Client: The target is the flagellar export protein FliJ from Limnobacter: MSNALVLLKDRIGIQVSELETHMALIQGNIVKGQRSIDMLTDYIRQYSEKLVTMRPEVPIHDELLPLINGIELRAHNTFAARLMTALTAQVQQNEQNQRYLARAMENLQVLKTRHKALEHVLEKRMQMRRLQETRREQKETDEMANSRHVRLVRGKTMVGGVR

The starting binder is: MNFSERQLDAILDALDALDELIRSSSSSRLRREYREFFEKGLRMVDRSLGGNGISRSRVRRFRRRFR

Folding the sequences together gives this model.
Amino acid sequence: MSNALVLLKDRIGIQVSELETHMALIQGNIVKGQRSIDMLTDYIRQYSEKLVTMRPEVPIHDELLPLINGIELRAHNTFAARLMTALTAQVQQNEQNQRYLARAMENLQVLKTRHKALEHVLEKRMQMRRLQETRREQKETDEMANSRHVRLVRGKTMVGGVR
Amino acid sequence: MNFSERQLDAILDALDALDELIRSSSSSRLRREYREFFEKGLRMVDRSLGGNGISRSRVRRFRRRFR
């Protein structure tokens, strides 16, 4: 019967370890996702900056009109839209992973609180058992002393009264 | 870096549009500039490919067509 609480404590300890491993994976995915966001953001920015400078291939003094026809305009719009789709999807995935991590952290606190409570109960039981063994040993010593002669062991620290 | 399969598809679709821009441009300077961005995009995709066979196969198809 006493082993049931030890088994439960050990099981919760395993659950804590498994959750900590899962949280580390989520954290790794968040870091990777942020790197992907940064890389894609930088690629989009480089394209936008380069697009402005690509136009002055023809030195015409009238307005700068580098991209002319509807095919080229549609291709630029499609390119930009698809890049923004990828960026938005990565941002949303990263936000979802952050919510997963927050929920896992809450669950971890619950498990750790339970684990500590079980440790405390088990420590109290061990203290009680040791106290009862000490009382039993003291009672046996007193009974031996009473059966020979009525004398109480007097001492400041232990049976035998040596200082 | 990890792009999801959906994100990789969107990036590859964008590279399809950039490839069309390359093919439709009459300026050799503009084609060269667009090609540089196309190659940068492919490298970004390559760094993201873990074991995604569909995206890897599309990247190979681009490299076979691209000059």

Consultant: Every structure and outcome here comes from a computer model's assessment of the interface, and none is measured.

Client: Tell me plainly whether Ala14Asp + Ser27Gln in the binder helps or harms.

Consultant: It harms predicted binding badly. Ala14, on the binder's first helix, sits against target Phe79, Arg82 and Leu83, while loop residue Ser27 has no lasting contact. The variant cannot be placed reliably. Burying a charge is a plausible cause, but the substitutions aren't separated.

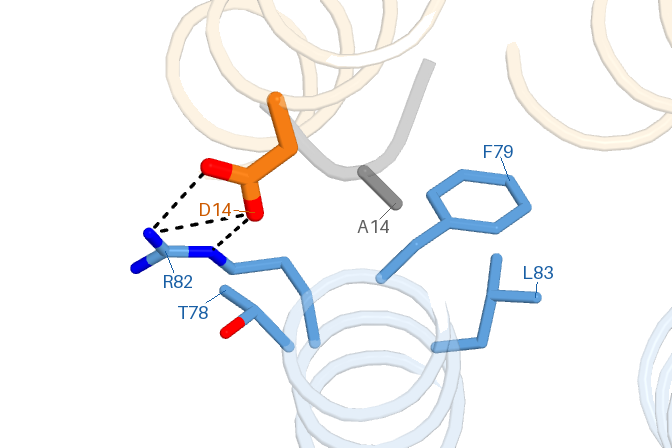
Ala14Asp, with the old side chain gray, the new one orange, and target Thr78, Phe79, Arg82 and Leu83 blue. These views use one predicted model apiece and draw its polar contacts as dashes; a bond that most other predictions lack is treated as absent in the text.

Client: Leu15Phe + Gly41Ile: good idea or bad?

Consultant: Bad; predicted binding drops sharply. Binder Leu15 and Gly41, one on each helix, only graze target Tyr43, and the variant has no dependable placement. There may be too little room for larger side chains.

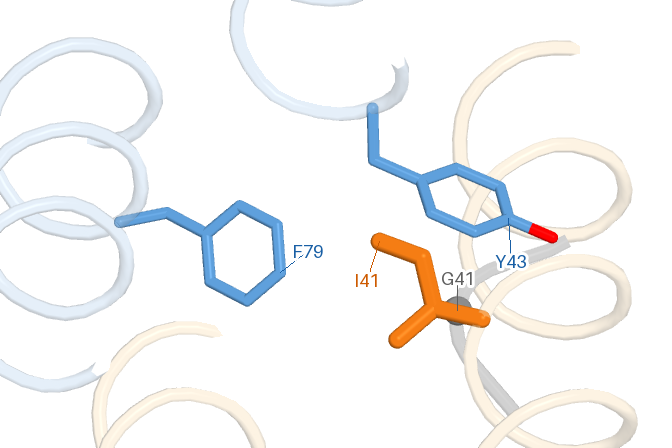
Gly41Ile beside target Tyr43 and Phe79.

Client: Quick check on Leu21Tyr: gain, loss or wash?

Consultant: A predicted loss. On the first helix, tyrosine meets target Glu72, Ala75 and His76 as leucine does, but binder Ala17 loses target Phe79. The larger ring may nudge the helix aside.

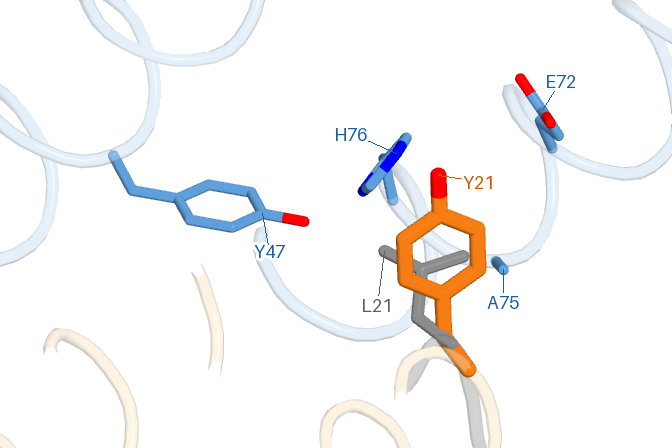
Leu21Tyr with target Glu72, Ala75 and His76.

Client: Does Phe3Ala + Ala17Phe bind more tightly than the baseline?

Consultant: No, about as tightly in the model. Binder loop position 3 gives up target Ser36 and Leu40, while position 17 adds target Arg82 to Thr78 and Phe79. The effects may cancel. The starting design remains the baseline.

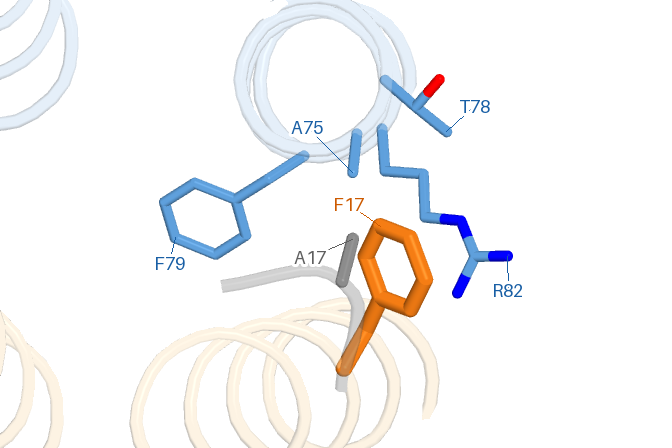
Ala17Phe near target Thr78, Phe79 and Arg82.

Client: Does Ala17Ile + Gly41Ile help or harm?

Consultant: It greatly harms modelled binding. Binder Ala17's fit against target Thr78 and Phe79 gives way to an uncertain complex. Both rounds containing Gly41Ile fare this way, which casts suspicion on it without isolating it.

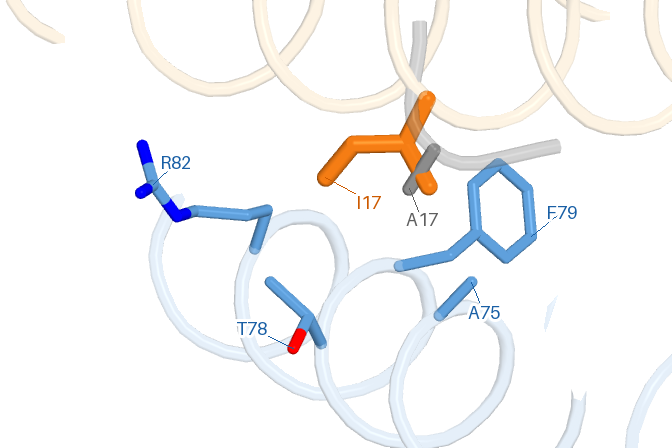
Ala17Ile beside target Thr78 and Phe79.

Client: Is Ala10Ile + Ile11Leu a good idea?

Consultant: Yes, predicted affinity rises, and this becomes the baseline. Both first-helix positions keep target Ala86, while Ile10 adds target Thr85 and Leu11 reaches target Leu40. Broader nonpolar packing probably helps, though the credit belongs to the pair.

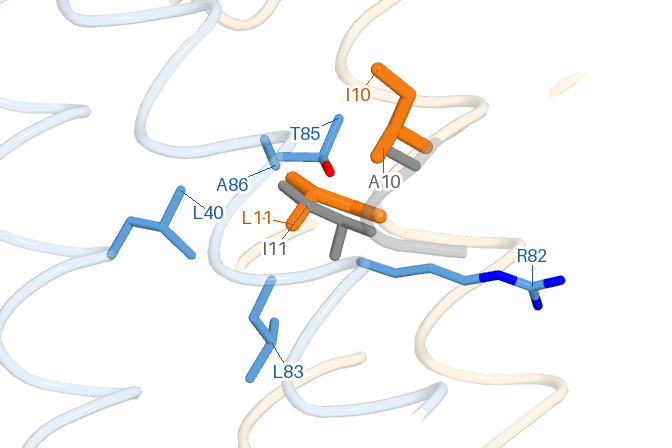
Ala10Ile + Ile11Leu with target Leu40, Thr85 and Ala86.

Client: Ala17Asp: gain, loss or wash?

Consultant: A loss in computed binding. Aspartate forms a salt bridge with target Arg82 but gives up alanine's packing against Thr78 and Phe79, and binder Ile10 loses target Thr85. The charge pair apparently cannot repay the lost packing.

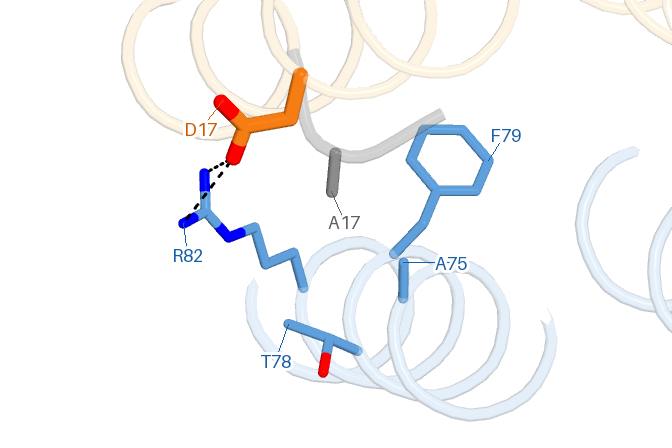
Ala17Asp with target Thr78, Phe79 and Arg82.

Client: Does Ile10Gln bind more tightly than the baseline?

Consultant: No, predicted binding is similar, so Ile10 stays. Glutamine keeps target Ala86 and drops Thr85. That hints that binder Leu11 matters more in the earlier pair.

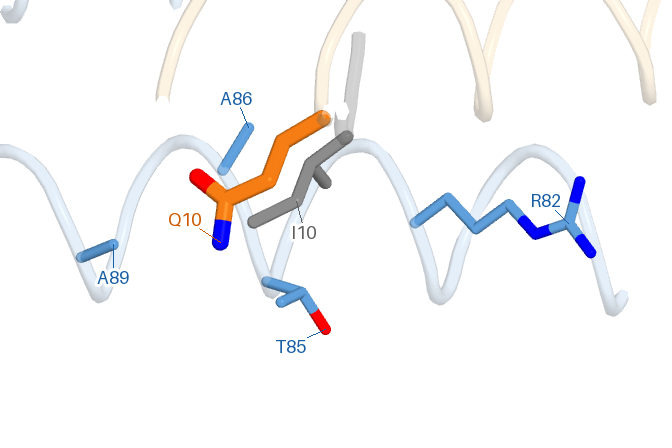
Ile10Gln near target Thr85 and Ala86.

Client: Does Leu18Ile help or harm?

Consultant: It harms predicted binding severely. Either side chain at this first-helix position touches target Phe79, though binder Ala17 loses target Thr78. The contacts hardly explain so large a drop; branching next to the backbone may fit poorly.

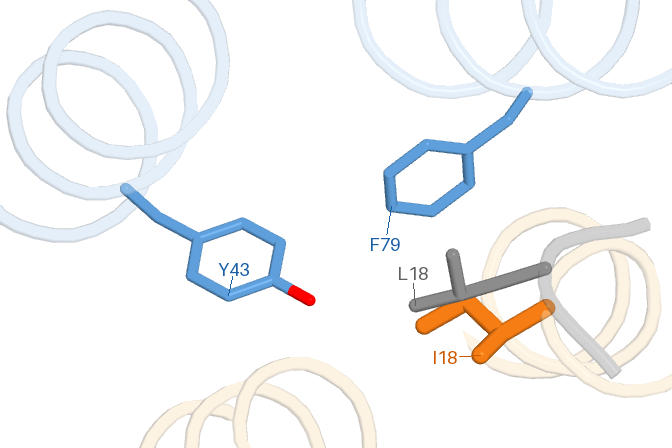
Leu18Ile beside target Tyr43 and Phe79.

Client: Ser25Gly: good idea or bad?

Consultant: Bad; expected affinity falls. The binder's loop serine hydrogen-bonds to target Glu72, which glycine only brushes. Losing that bond or loosening the loop could be responsible.

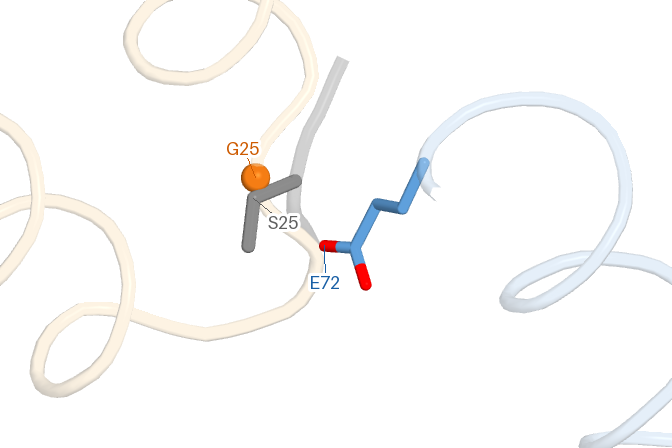
Ser25Gly beside target Glu72.

Client: Is Phe37Met a gain, a loss or a wash?

Consultant: A predicted wash, so Phe37 stays. On the second helix, methionine keeps target Tyr43, Gln46, Tyr47 and Lys50, though it misses Met54. A flexible nonpolar chain seems able to replace the ring.

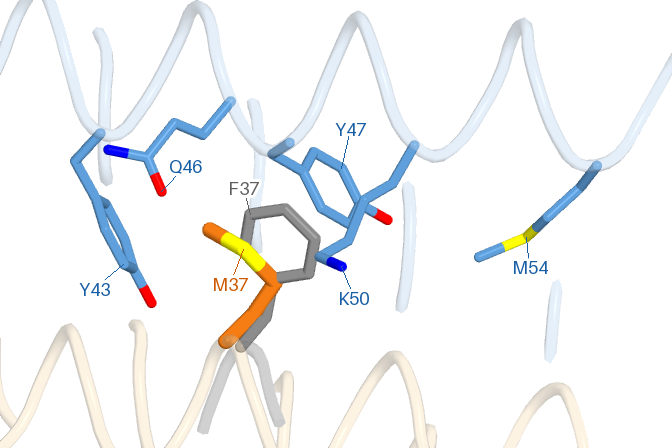
Phe37Met with target Tyr43, Gln46, Tyr47 and Lys50.

Client: Does Leu21Lys tighten binding?

Consultant: No, it is modelled as far weaker. Lysine keeps target His76 but loses Glu72 and Ala75, and binder Ala14 and Ala17 lose packing too. Together with the tyrosine result, this suggests a site suited to a medium-sized nonpolar residue.

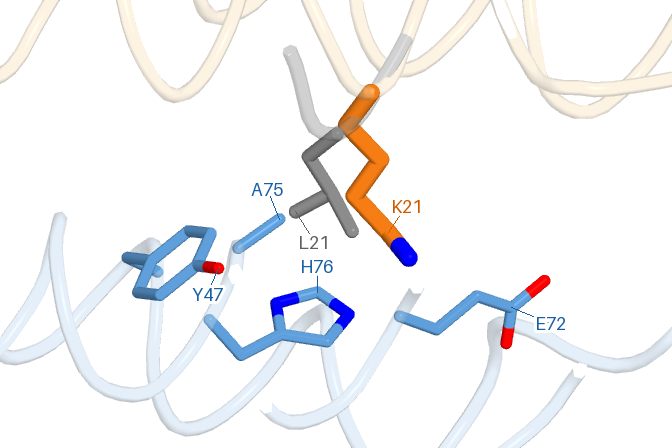
Leu21Lys near target Glu72, Ala75 and His76.

Client: Plainly, does Leu18Val help or harm?

Consultant: It does great harm to predicted binding. Leucine rests on target Phe79, whereas valine yields no trustworthy arrangement. Like isoleucine, valine branches next to the backbone, strengthening the suspicion that this shape suits the site or helix poorly.

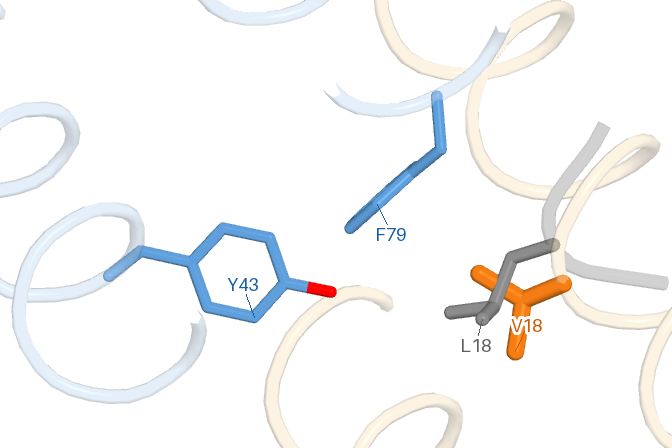
Leu18Val with target Tyr43 and Phe79.

Client: Is Tyr34Met a good idea?

Consultant: No, computed affinity falls steeply. This second-helix tyrosine lies against target Tyr47 and Met54; methionine keeps both and adds Leu51. The contacts don't explain the drop, though the rigid ring or its hydroxyl may matter.

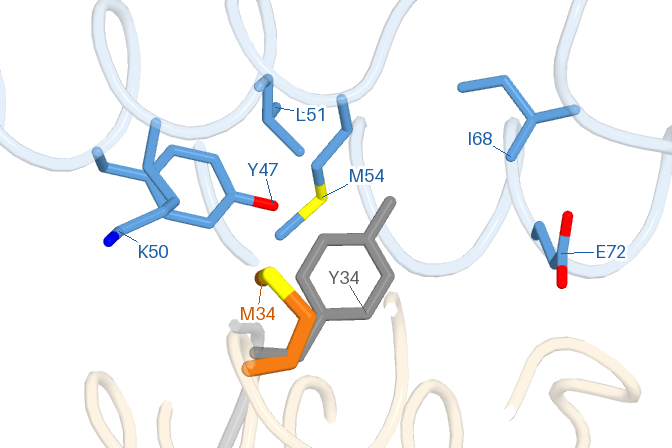
Tyr34Met among target Tyr47, Leu51 and Met54.

Client: Gln7Thr: gain, loss or wash?

Consultant: A predicted gain, and it joins the baseline. Early in the first helix, threonine keeps glutamine's hydrogen bond to target Gln90, adds one to that residue's backbone and touches Ala86. Binder Ser4 also gains a backbone hydrogen bond with Gln90. The shorter side chain may let this end settle closer.

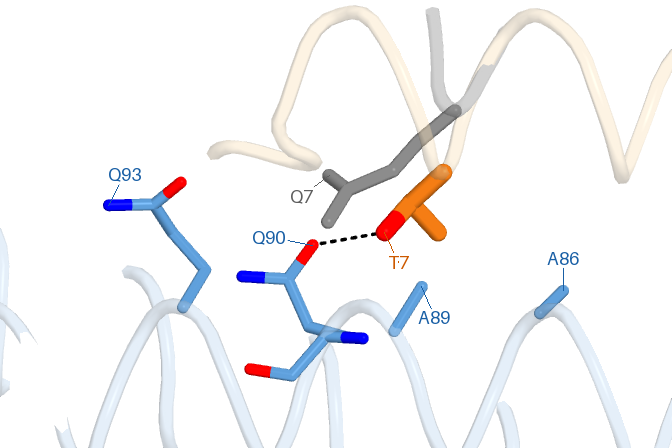
Gln7Thr with target Ala86 and Gln90.

Client: Does Arg29Glu bind more tightly than that baseline?

Consultant: No, about as tightly by prediction, so it isn't kept. The second-helix arginine only skims target Thr53, Met54 and Glu57, and glutamate makes no lasting contact. Charge seems to matter little at this edge.

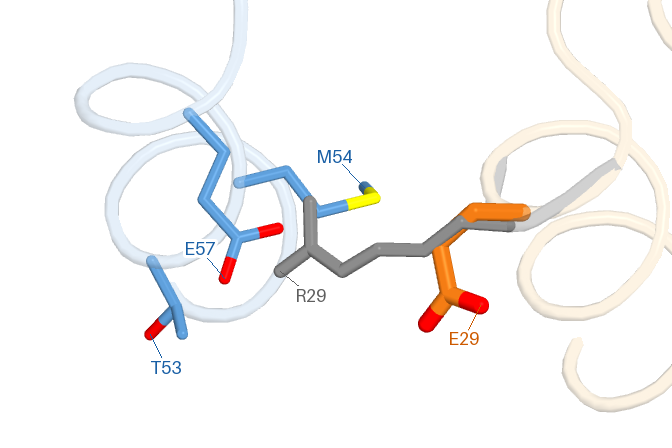
Arg29Glu near target Thr53, Met54 and Glu57.

Client: Does Leu18Phe + Ser25Gln help or harm?

Consultant: Neither, really, in the model, and the baseline stands. Phenylalanine keeps target Phe79 and adds Tyr47, while binder Ile10 and Asp13 lose target Arg82. Glutamine, like serine in this baseline, only brushes target Glu72. In this pairing, position 18 appears to tolerate a larger residue that branches farther from the backbone.

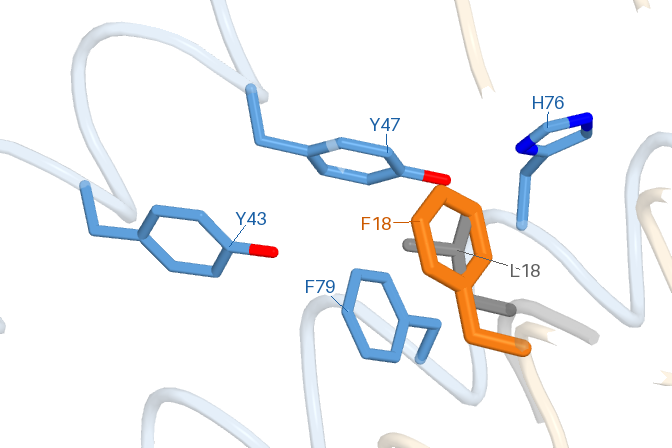
Leu18Phe with target Tyr47 and Phe79.

Client: Asn2Lys: good idea or bad?

Consultant: Neither; predicted binding holds steady, and Asn2 stays. Either loop residue touches target Lys32 and has a backbone hydrogen bond with Ser36. Lysine adds a backbone-to-backbone bond with Lys32, without evident benefit.

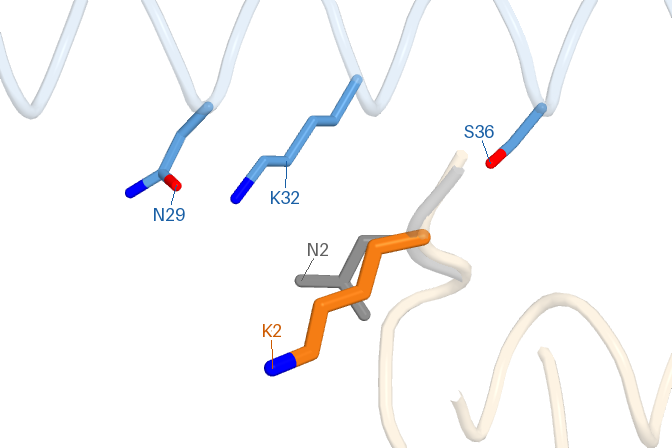
Asn2Lys beside target Lys32 and Ser36.

Client: Ser24Asn + Arg47Tyr: gain, loss or wash?

Consultant: A computed wash, so neither is kept. At the first helix's end, position 24 retains target Ile71 but loses Asn69 and Glu72. On the second helix, position 47 loses target Met39. Those contacts appear dispensable.

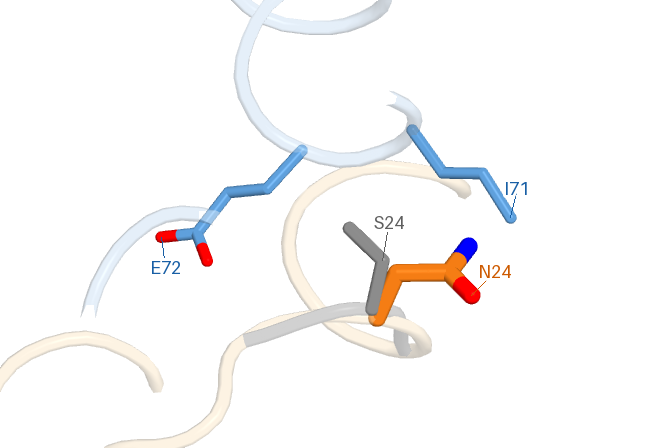
Ser24Asn near target Ile71 and Glu72.

Client: Which design comes out best overall?

Consultant: The one carrying Gln7Thr + Ala10Ile + Ile11Leu. Its interface is confidently modelled, and its predicted binding is far better than the starting design's.

Its sequence is: MNFSERTLDILLDALDALDELIRSSSSSRLRREYREFFEKGLRMVDRSLGGNGISRSRVRRFRRRFR

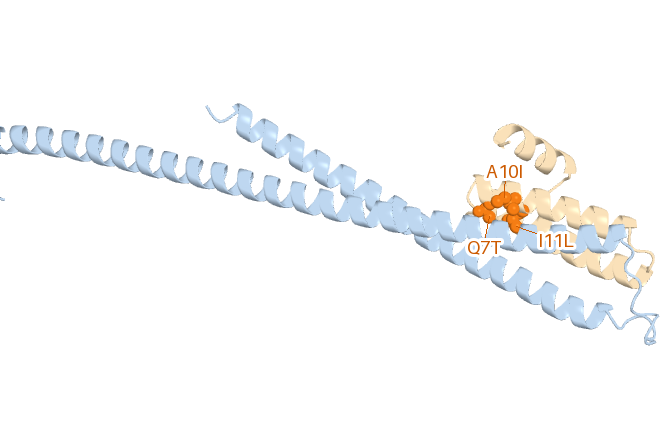
The final complex, with the target pale blue, the binder pale orange and the side chains from Gln7Thr + Ala10Ile + Ile11Leu as orange spheres.

Client: So what does this target want from a binder?

Consultant: The predictions favor two helices presenting a closely fitted, mostly nonpolar face. On the binder's first helix, that means Thr7 hydrogen-bonding to target Gln90, Leu11 reaching target Leu40 and Ala86, and isoleucine or glutamine at position 10. Small Ala14 and Ala17 sit with Leu18 around target Phe79, and Leu21 fits against target Ala75 and His76.

On the second helix, they favor Tyr34 against target Met54, and phenylalanine or methionine at position 37 along target Tyr43 and Tyr47. Binder Met44 covers target Met39, Leu40 and Tyr43, though no round tests it.

They disfavor aspartate at binder position 17, isoleucine or valine at 18, lysine or tyrosine at 21, glycine at 25 and methionine at 34. Aspartate at 14 and isoleucine at 41 are also suspect, though only from paired substitutions.